# Minibinder variants against ABC-three component system middle component 6

The target was ABC-three component system middle component 6, from unclassified Microbacterium.

Target sequence: MILPDKYTPASDSLLGQGAQMLADRPTDESTVSETWVRFSARYPDAPFDRFLEAMSLLFMLGAVRFELGTLRWSTHEA

Starting binder: SPSLREQLERANRRYYRTKRALRRAGRPVTKESLREPFRETYRLGRALIREAAAEDGLEEEDEEESEEEFEEQFDEAQDAVFAQ

Computed backbone of the complex, before any changes:
Amino acid sequence: MILPDKYTPASDSLLGQGAQMLADRPTDESTVSETWVRFSARYPDAPFDRFLEAMSLLFMLGAVRFELGTLRWSTHEA
Amino acid sequence: SPSLREQLERANRRYYRTKRALRRAGRPVTKESLREPFRETYRLGRALIREAAAEDGLEEEDEEESEEEFEEQFDEAQDAVFAQ
Repeated sequence: MILPDKYTPASDSLLGQGAQMLADRPTDESTVSETWVRFSARYPDAPFDRFLEAMSLLFMLGAVRFELGTLRWSTHEA
Repeated sequence: SPSLREQLERANRRYYRTKRALRRAGRPVTKESLREPFRETYRLGRALIREAAAEDGLEEEDEEESEEEFEEQFDEAQDAVFAQ
């Protein structure tokens, strides 16, 4: 199995990718599908499992919540 | 039984409550002392997104994930959360 590997630049780190997803967040809500499309367009070599990691990170940091089938993103104020 | 969303929210609250309790007791907050509550929350977050993606018709994942690969990715995720 060929896996994408760890990479030290911020753009390839988990924290950096999570931060970029926050920077790209919609003003309201998004589906998981829409979010995956954005993530994979920005990180075309990242596997789906990497997306799961990034989303789980954002949940733990309180940057996103899952509500009624969609993702609700925190604002920079709240 | 509770939904994955409810389980994740409870596990995440437990993680931060544990962290605060250690600080108030004057005990070291370390990756080891938070490892199990972090593991629970991390797995639930991934499970929730996997479930939601499947409901949207997305199943893009390669199935041949090894235990060692999971543990390596887990450690990176814990480092990222712990650094915050």

All structures were generated by modelling, and effects on binding were predicted from those models rather than measured.

## The end of helix 2, the adjoining loop and helix 3

A53M, in binder helix 2, came out far behind the starting design in the prediction. Alanine had only grazed target V32 and F48. Methionine packed against both and reached target W36, which lost its contact with binder L58. The longer side chain may have crowded a site suited to a small one.

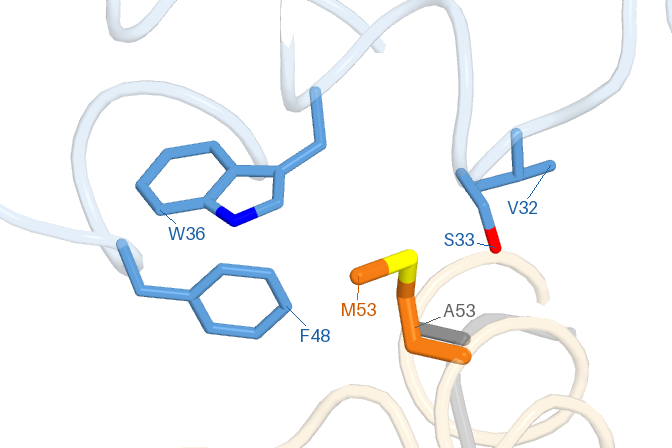
A53M beside target V32, S33, W36 and F48, with the old side chain gray, the new one orange and target residues blue. In every panel, a dashed line is a polar contact in that particular model; the discussion ignores those that don't recur across predictions.

The loop mutation L58D gave a poorer predicted binder. Leucine had rested on target S33 and W36, whereas aspartate hydrogen-bonded to S33 but left W36, and binder E60 lost target F48. A charged group was probably a poor substitute for nonpolar cover beside these aromatic rings.

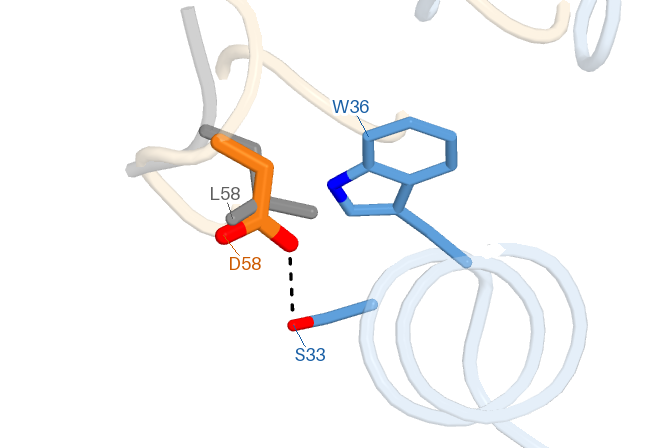
L58D with target S33 and W36.

With E69D, in helix 3, the modelled interface deteriorated. Neither acid held a steady contact with the target, and binder L58 even gained one with target F48, so the contacts did not explain the result.

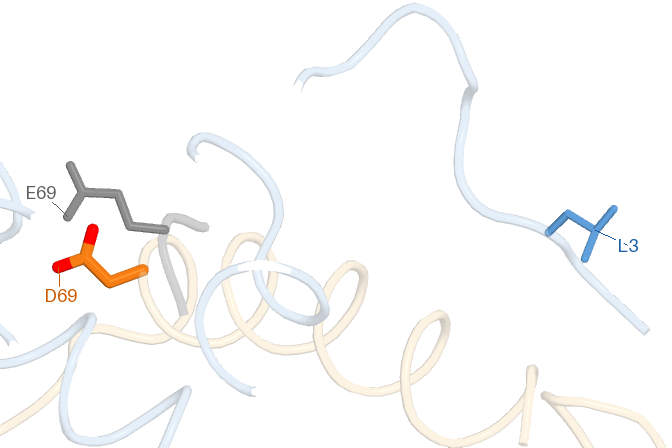
E69D with target L3.

## Helices 1 and 2 and the loop

R46K, in helix 2, was favored by the calculation and became the parent sequence. Lysine kept arginine's salt bridge to target D49 and its packing on L52, and also touched E53, although binder Q73 lost its hydrogen bond to D49. The slimmer cation may have fitted more easily between the two target acids.

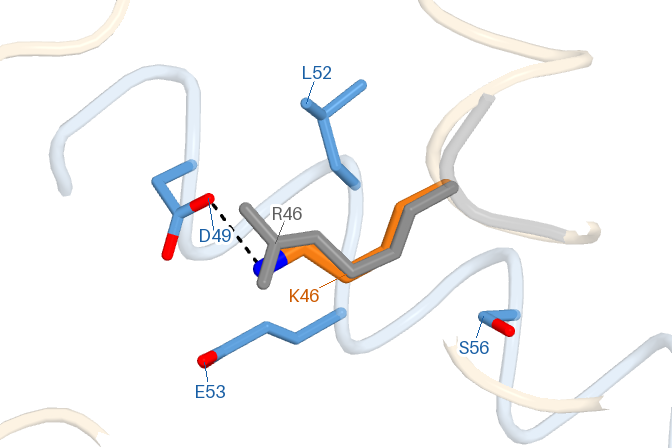
R46K with target D49, L52, E53 and S56.

N12I, in helix 1, scored level with the parent sequence and was not kept. Asparagine had scarcely reached target F59 and M60. Isoleucine packed on F59, but this added nonpolar contact brought no predicted advantage.

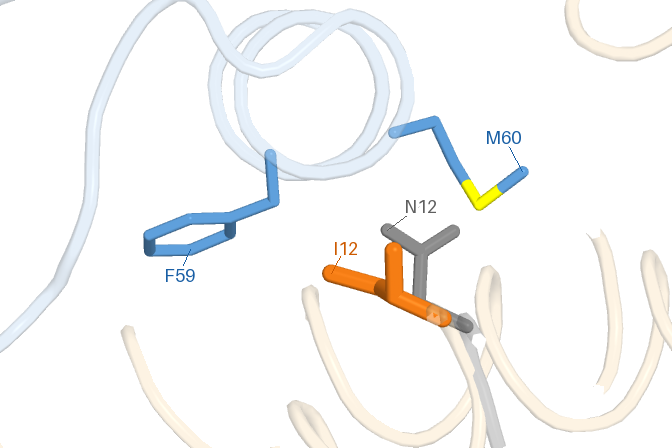
N12I with target F59 and M60.

The calculation strongly disfavored A53E. Where alanine had lain lightly against target V32 and F48, glutamate left the binder without a reliable pose. Taken with A53M, this suggested limited room, perhaps compounded here by burying a charge.

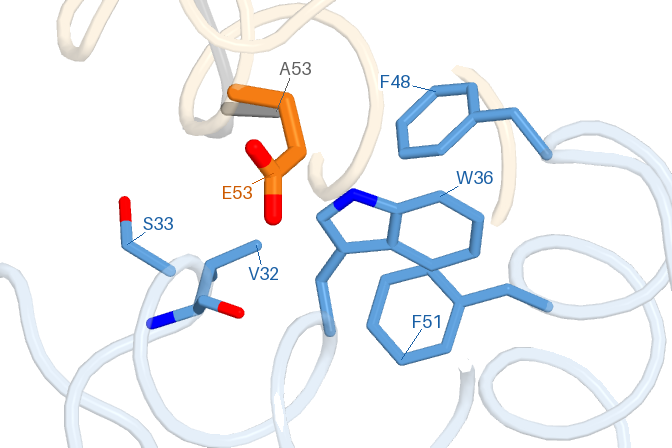
A53E with target V32, S33, W36, F48 and F51.

A variant combining K46R and L58E scored below the parent sequence. Arginine made the same contacts as lysine, and glutamate kept leucine's packing on target S33 and W36 while adding a hydrogen bond to S33. Binder E60, however, lost target W36, and binder A80 lost target L57. Either mutation could have contributed, since one reversed a favored change and the other again charged position 58.

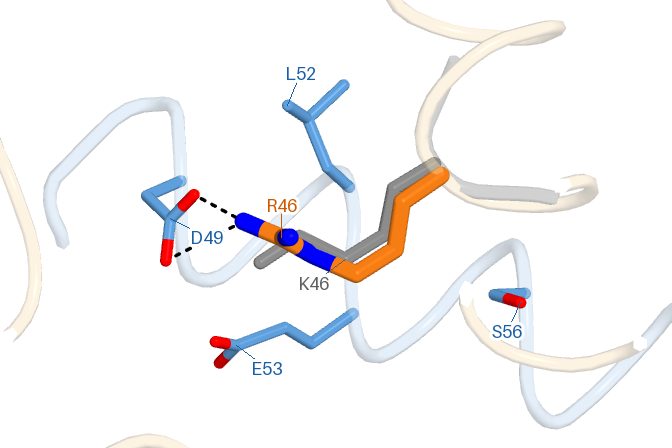
K46R with target D49, L52, E53 and S56.

L58K together with E72Y came out behind in the prediction. Lysine stayed on target W36 but lost S33, while tyrosine, in helix 3, gave up glutamate's contact with target P4. Their effects could not be separated, although the result was consistent with a preference for an uncharged residue at binder position 58.

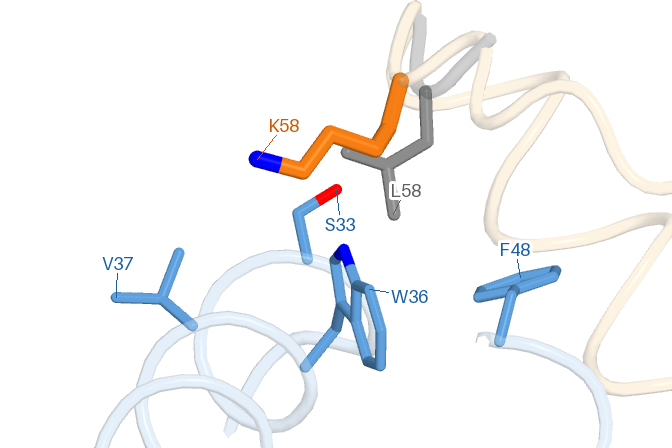
L58K with target S33, W36, V37 and F48.

Y16W left predicted binding essentially unchanged, and tyrosine was retained. Both rings hydrogen-bonded from helix 1 to the backbone of target M60, so the indole NH apparently could stand in for the phenolic hydroxyl.

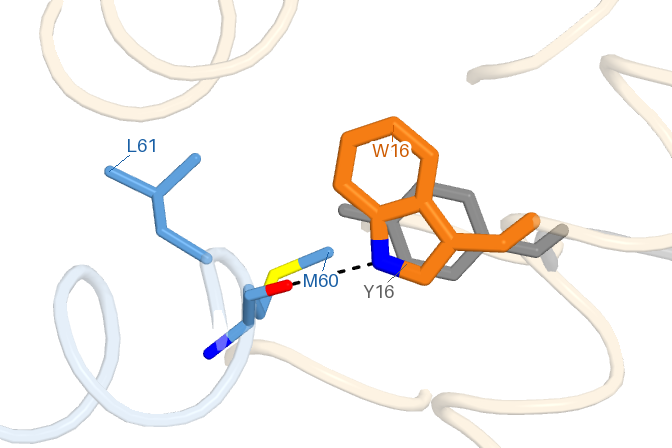
Y16W with target M60 and L61.

## Helix 3 and the patch around target M60

The E76W variant was a poorer predicted binder than the parent sequence. From helix 3, glutamate had formed a salt bridge with target R50, packed on L14 and hydrogen-bonded to the L14 backbone. Tryptophan lost all of this and merely brushed target L15, while binder Y15 and A80 lost target M60 and L15, respectively. The carboxylate probably helped hold the helix in place.

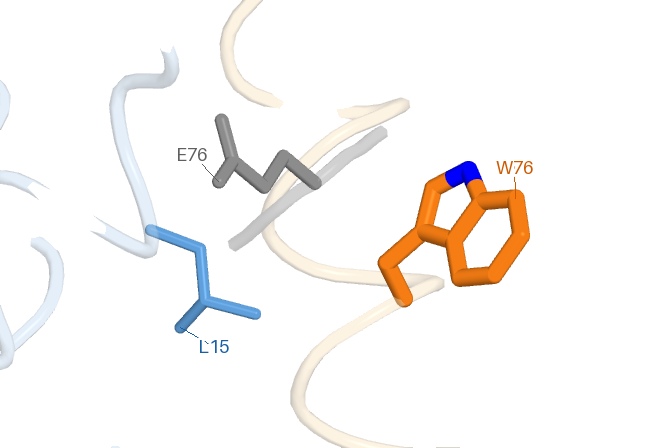
E76W with target L15, the old binder laid onto the new pose.

The modelled interface deteriorated sharply with G45E, in helix 2. Glycine had sat in faint contact with target S56 and F59, and no dependable pose emerged with glutamate. The two surfaces probably approached too closely there to admit a long, charged side chain.

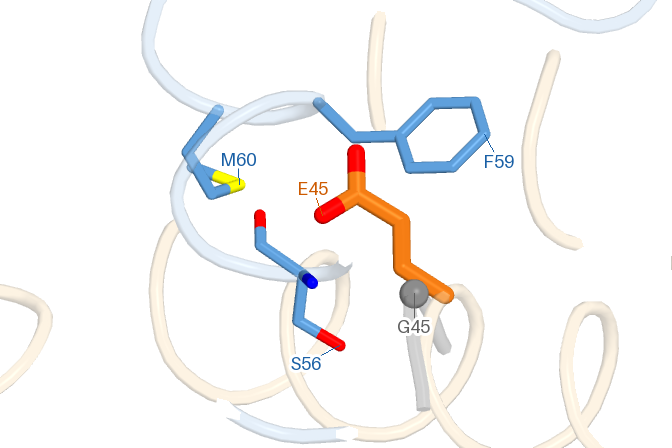
G45E with target S56, F59 and M60.

N12L came out ahead in the prediction and was carried forward. Like asparagine, leucine only skimmed target F59 and M60. Elsewhere, binder A53 gained target F48 and binder Q73 hydrogen-bonded to target D49 and E53, while binder V81 lost target M60. Local contacts did not explain the gain. Leucine's greater helix propensity than asparagine or isoleucine offered one possible reason.

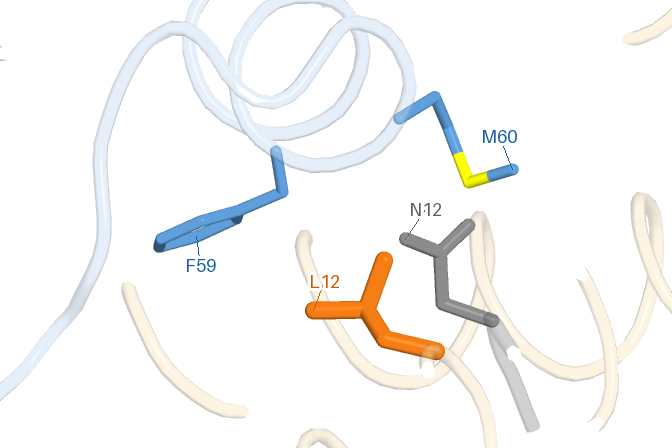
N12L with target F59 and M60.

T41V, in helix 2, scored far below the new parent sequence. Threonine and the similarly shaped valine both packed on target M60, and the only other change was the loss of a like-charge approach between binder E76 and target E53. The hydroxyl may have mattered, but the contacts did not reveal how.

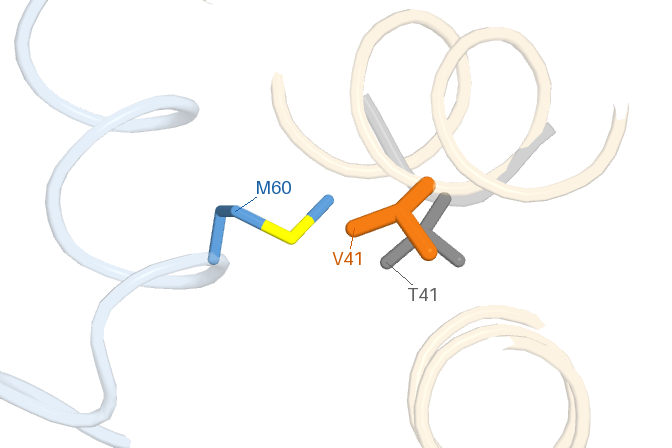
T41V with target M60.

The pair D62N and E76K was disfavored by the calculation. In the loop, asparagine removed a negative charge near target D49, which might have been expected to help. Lysine, however, lost glutamate's links to target L14 and R50, and binder A80 lost target L57. Given E76W, loss of the carboxylate was the likelier cause, although neither mutation was tested alone.

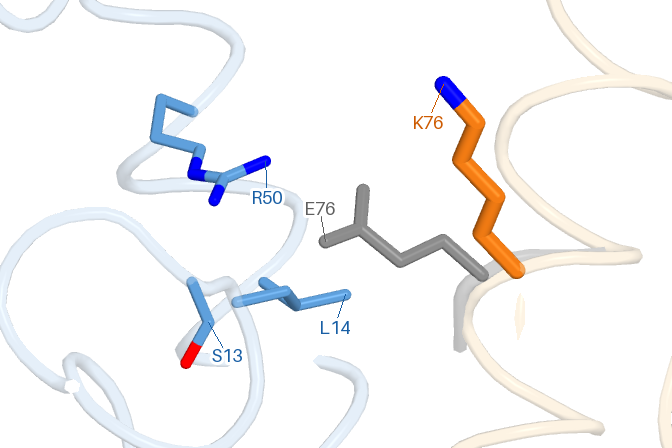
E76K with target S13, L14 and R50.

## Around target V32, S33 and D49

F38M and D56E, both in helix 2, together gave a better predicted binder, which became the parent sequence. Methionine packed on target M60 as phenylalanine had, and binder V81 regained that residue. Glutamate preserved aspartate's hydrogen bonds to the backbone of target V32 and S33, added one to the S33 side chain, and shifted its packing from S33 to V32. Its extra reach may have helped, but neither mutation could be credited alone.

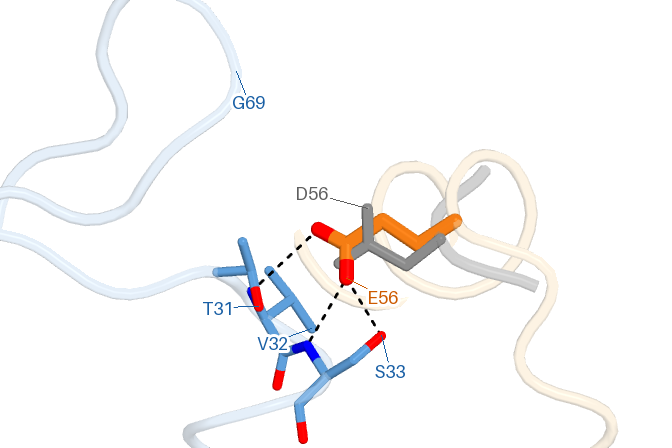
D56E with target T31, V32, S33 and G69.

A variant carrying E56L and E60L fell far behind in the prediction. Binder E56 had hydrogen-bonded to target V32 and S33, and loop residue E60 had packed on target W36 and F48. With both leucines, the complex could not be modelled with confidence. Leucine's inability to accept side-chain hydrogen bonds at position 56 was a plausible cause, though E60L may also have contributed.

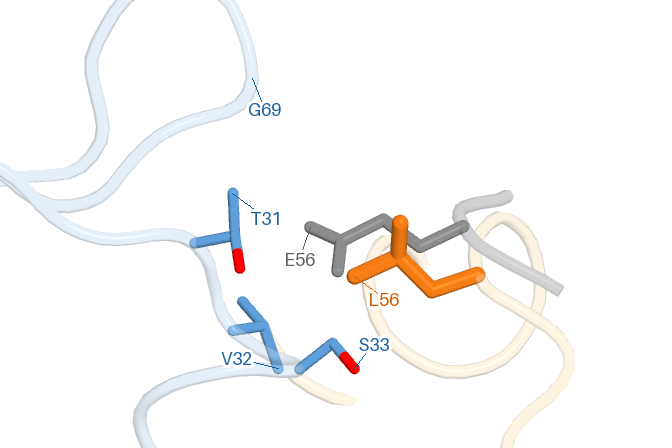
E56L with target T31, V32, S33 and G69.

Q73S, in helix 3, scored about the same as the parent sequence and was not adopted. Serine kept glutamine's contact with target E53 but lost the hydrogen bond to D49, suggesting that this bond was dispensable.

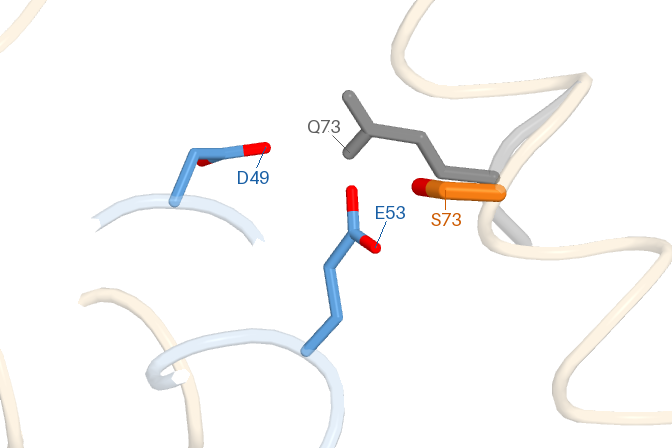
Q73S with target D49 and E53.

E56K made the binder a much poorer one in the prediction. Lysine held no steady contact in place of glutamate's bonds to target V32 and S33, and binder E60 lost target W36. The backbone NH groups at the start of this target helix probably called for an acceptor, which a positively charged amine cannot provide.

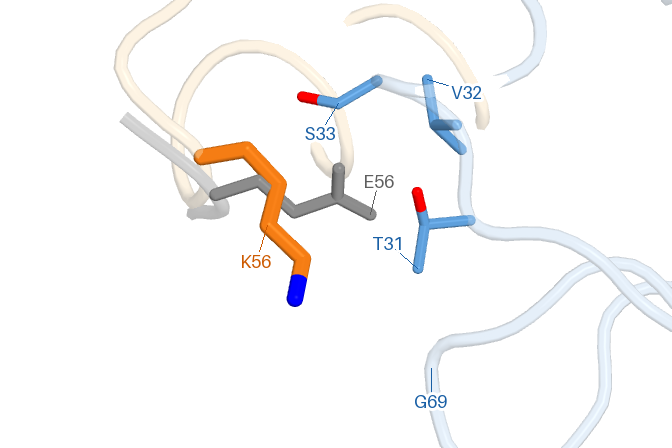
E56K with target T31, V32, S33 and G69.

## The complete interface

The best design carried N12L, F38M, R46K and D56E. It scored far above the starting design, with a confidently predicted interface.

Final binder: SPSLREQLERALRRYYRTKRALRRAGRPVTKESLREPMRETYRLGKALIREAAAEEGLEEEDEEESEEEFEEQFDEAQDAVFAQ

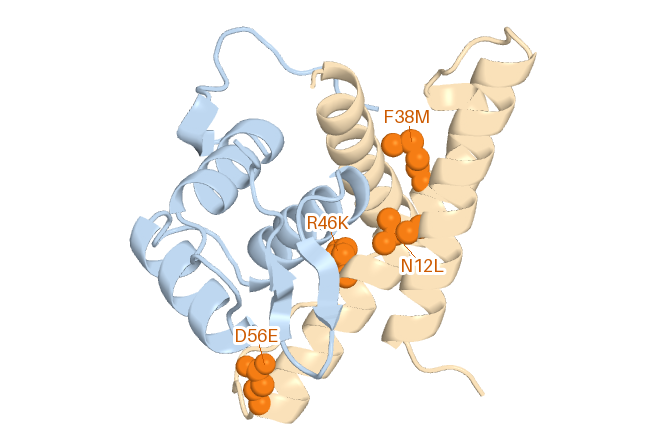
The whole final complex, with the target pale blue, the binder pale orange and side chains that differ from the start as orange spheres.

## What the target wants from a binder

The predictions favored nonpolar cover of a broad target surface. Binder I49 lay against target V32, F51, L52, M55 and F59, flanked by binder L8, L48 and A52 on target F59 and F66. Binder M38, T41, Y42 and V81 surrounded target M60, whose backbone bonded equally to tyrosine or tryptophan at binder position 16. Much of this core was never varied, so its role was inferred from contacts.

Around it, the calculation favored an acid at binder position 56 for target V32 and S33, glutamate at 76 for target L14 and R50, and lysine at 46 for target D49. It also preferred leucine at binder positions 12 and 58 and small residues at 45 and 53, while position 73 tolerated serine. The predictions argued against long side chains at 45 or 53, charge at 58, and loss of the acid at 56 or 76. Even the conservative mutations T41V and E69D were disfavored, for reasons the contacts left unclear.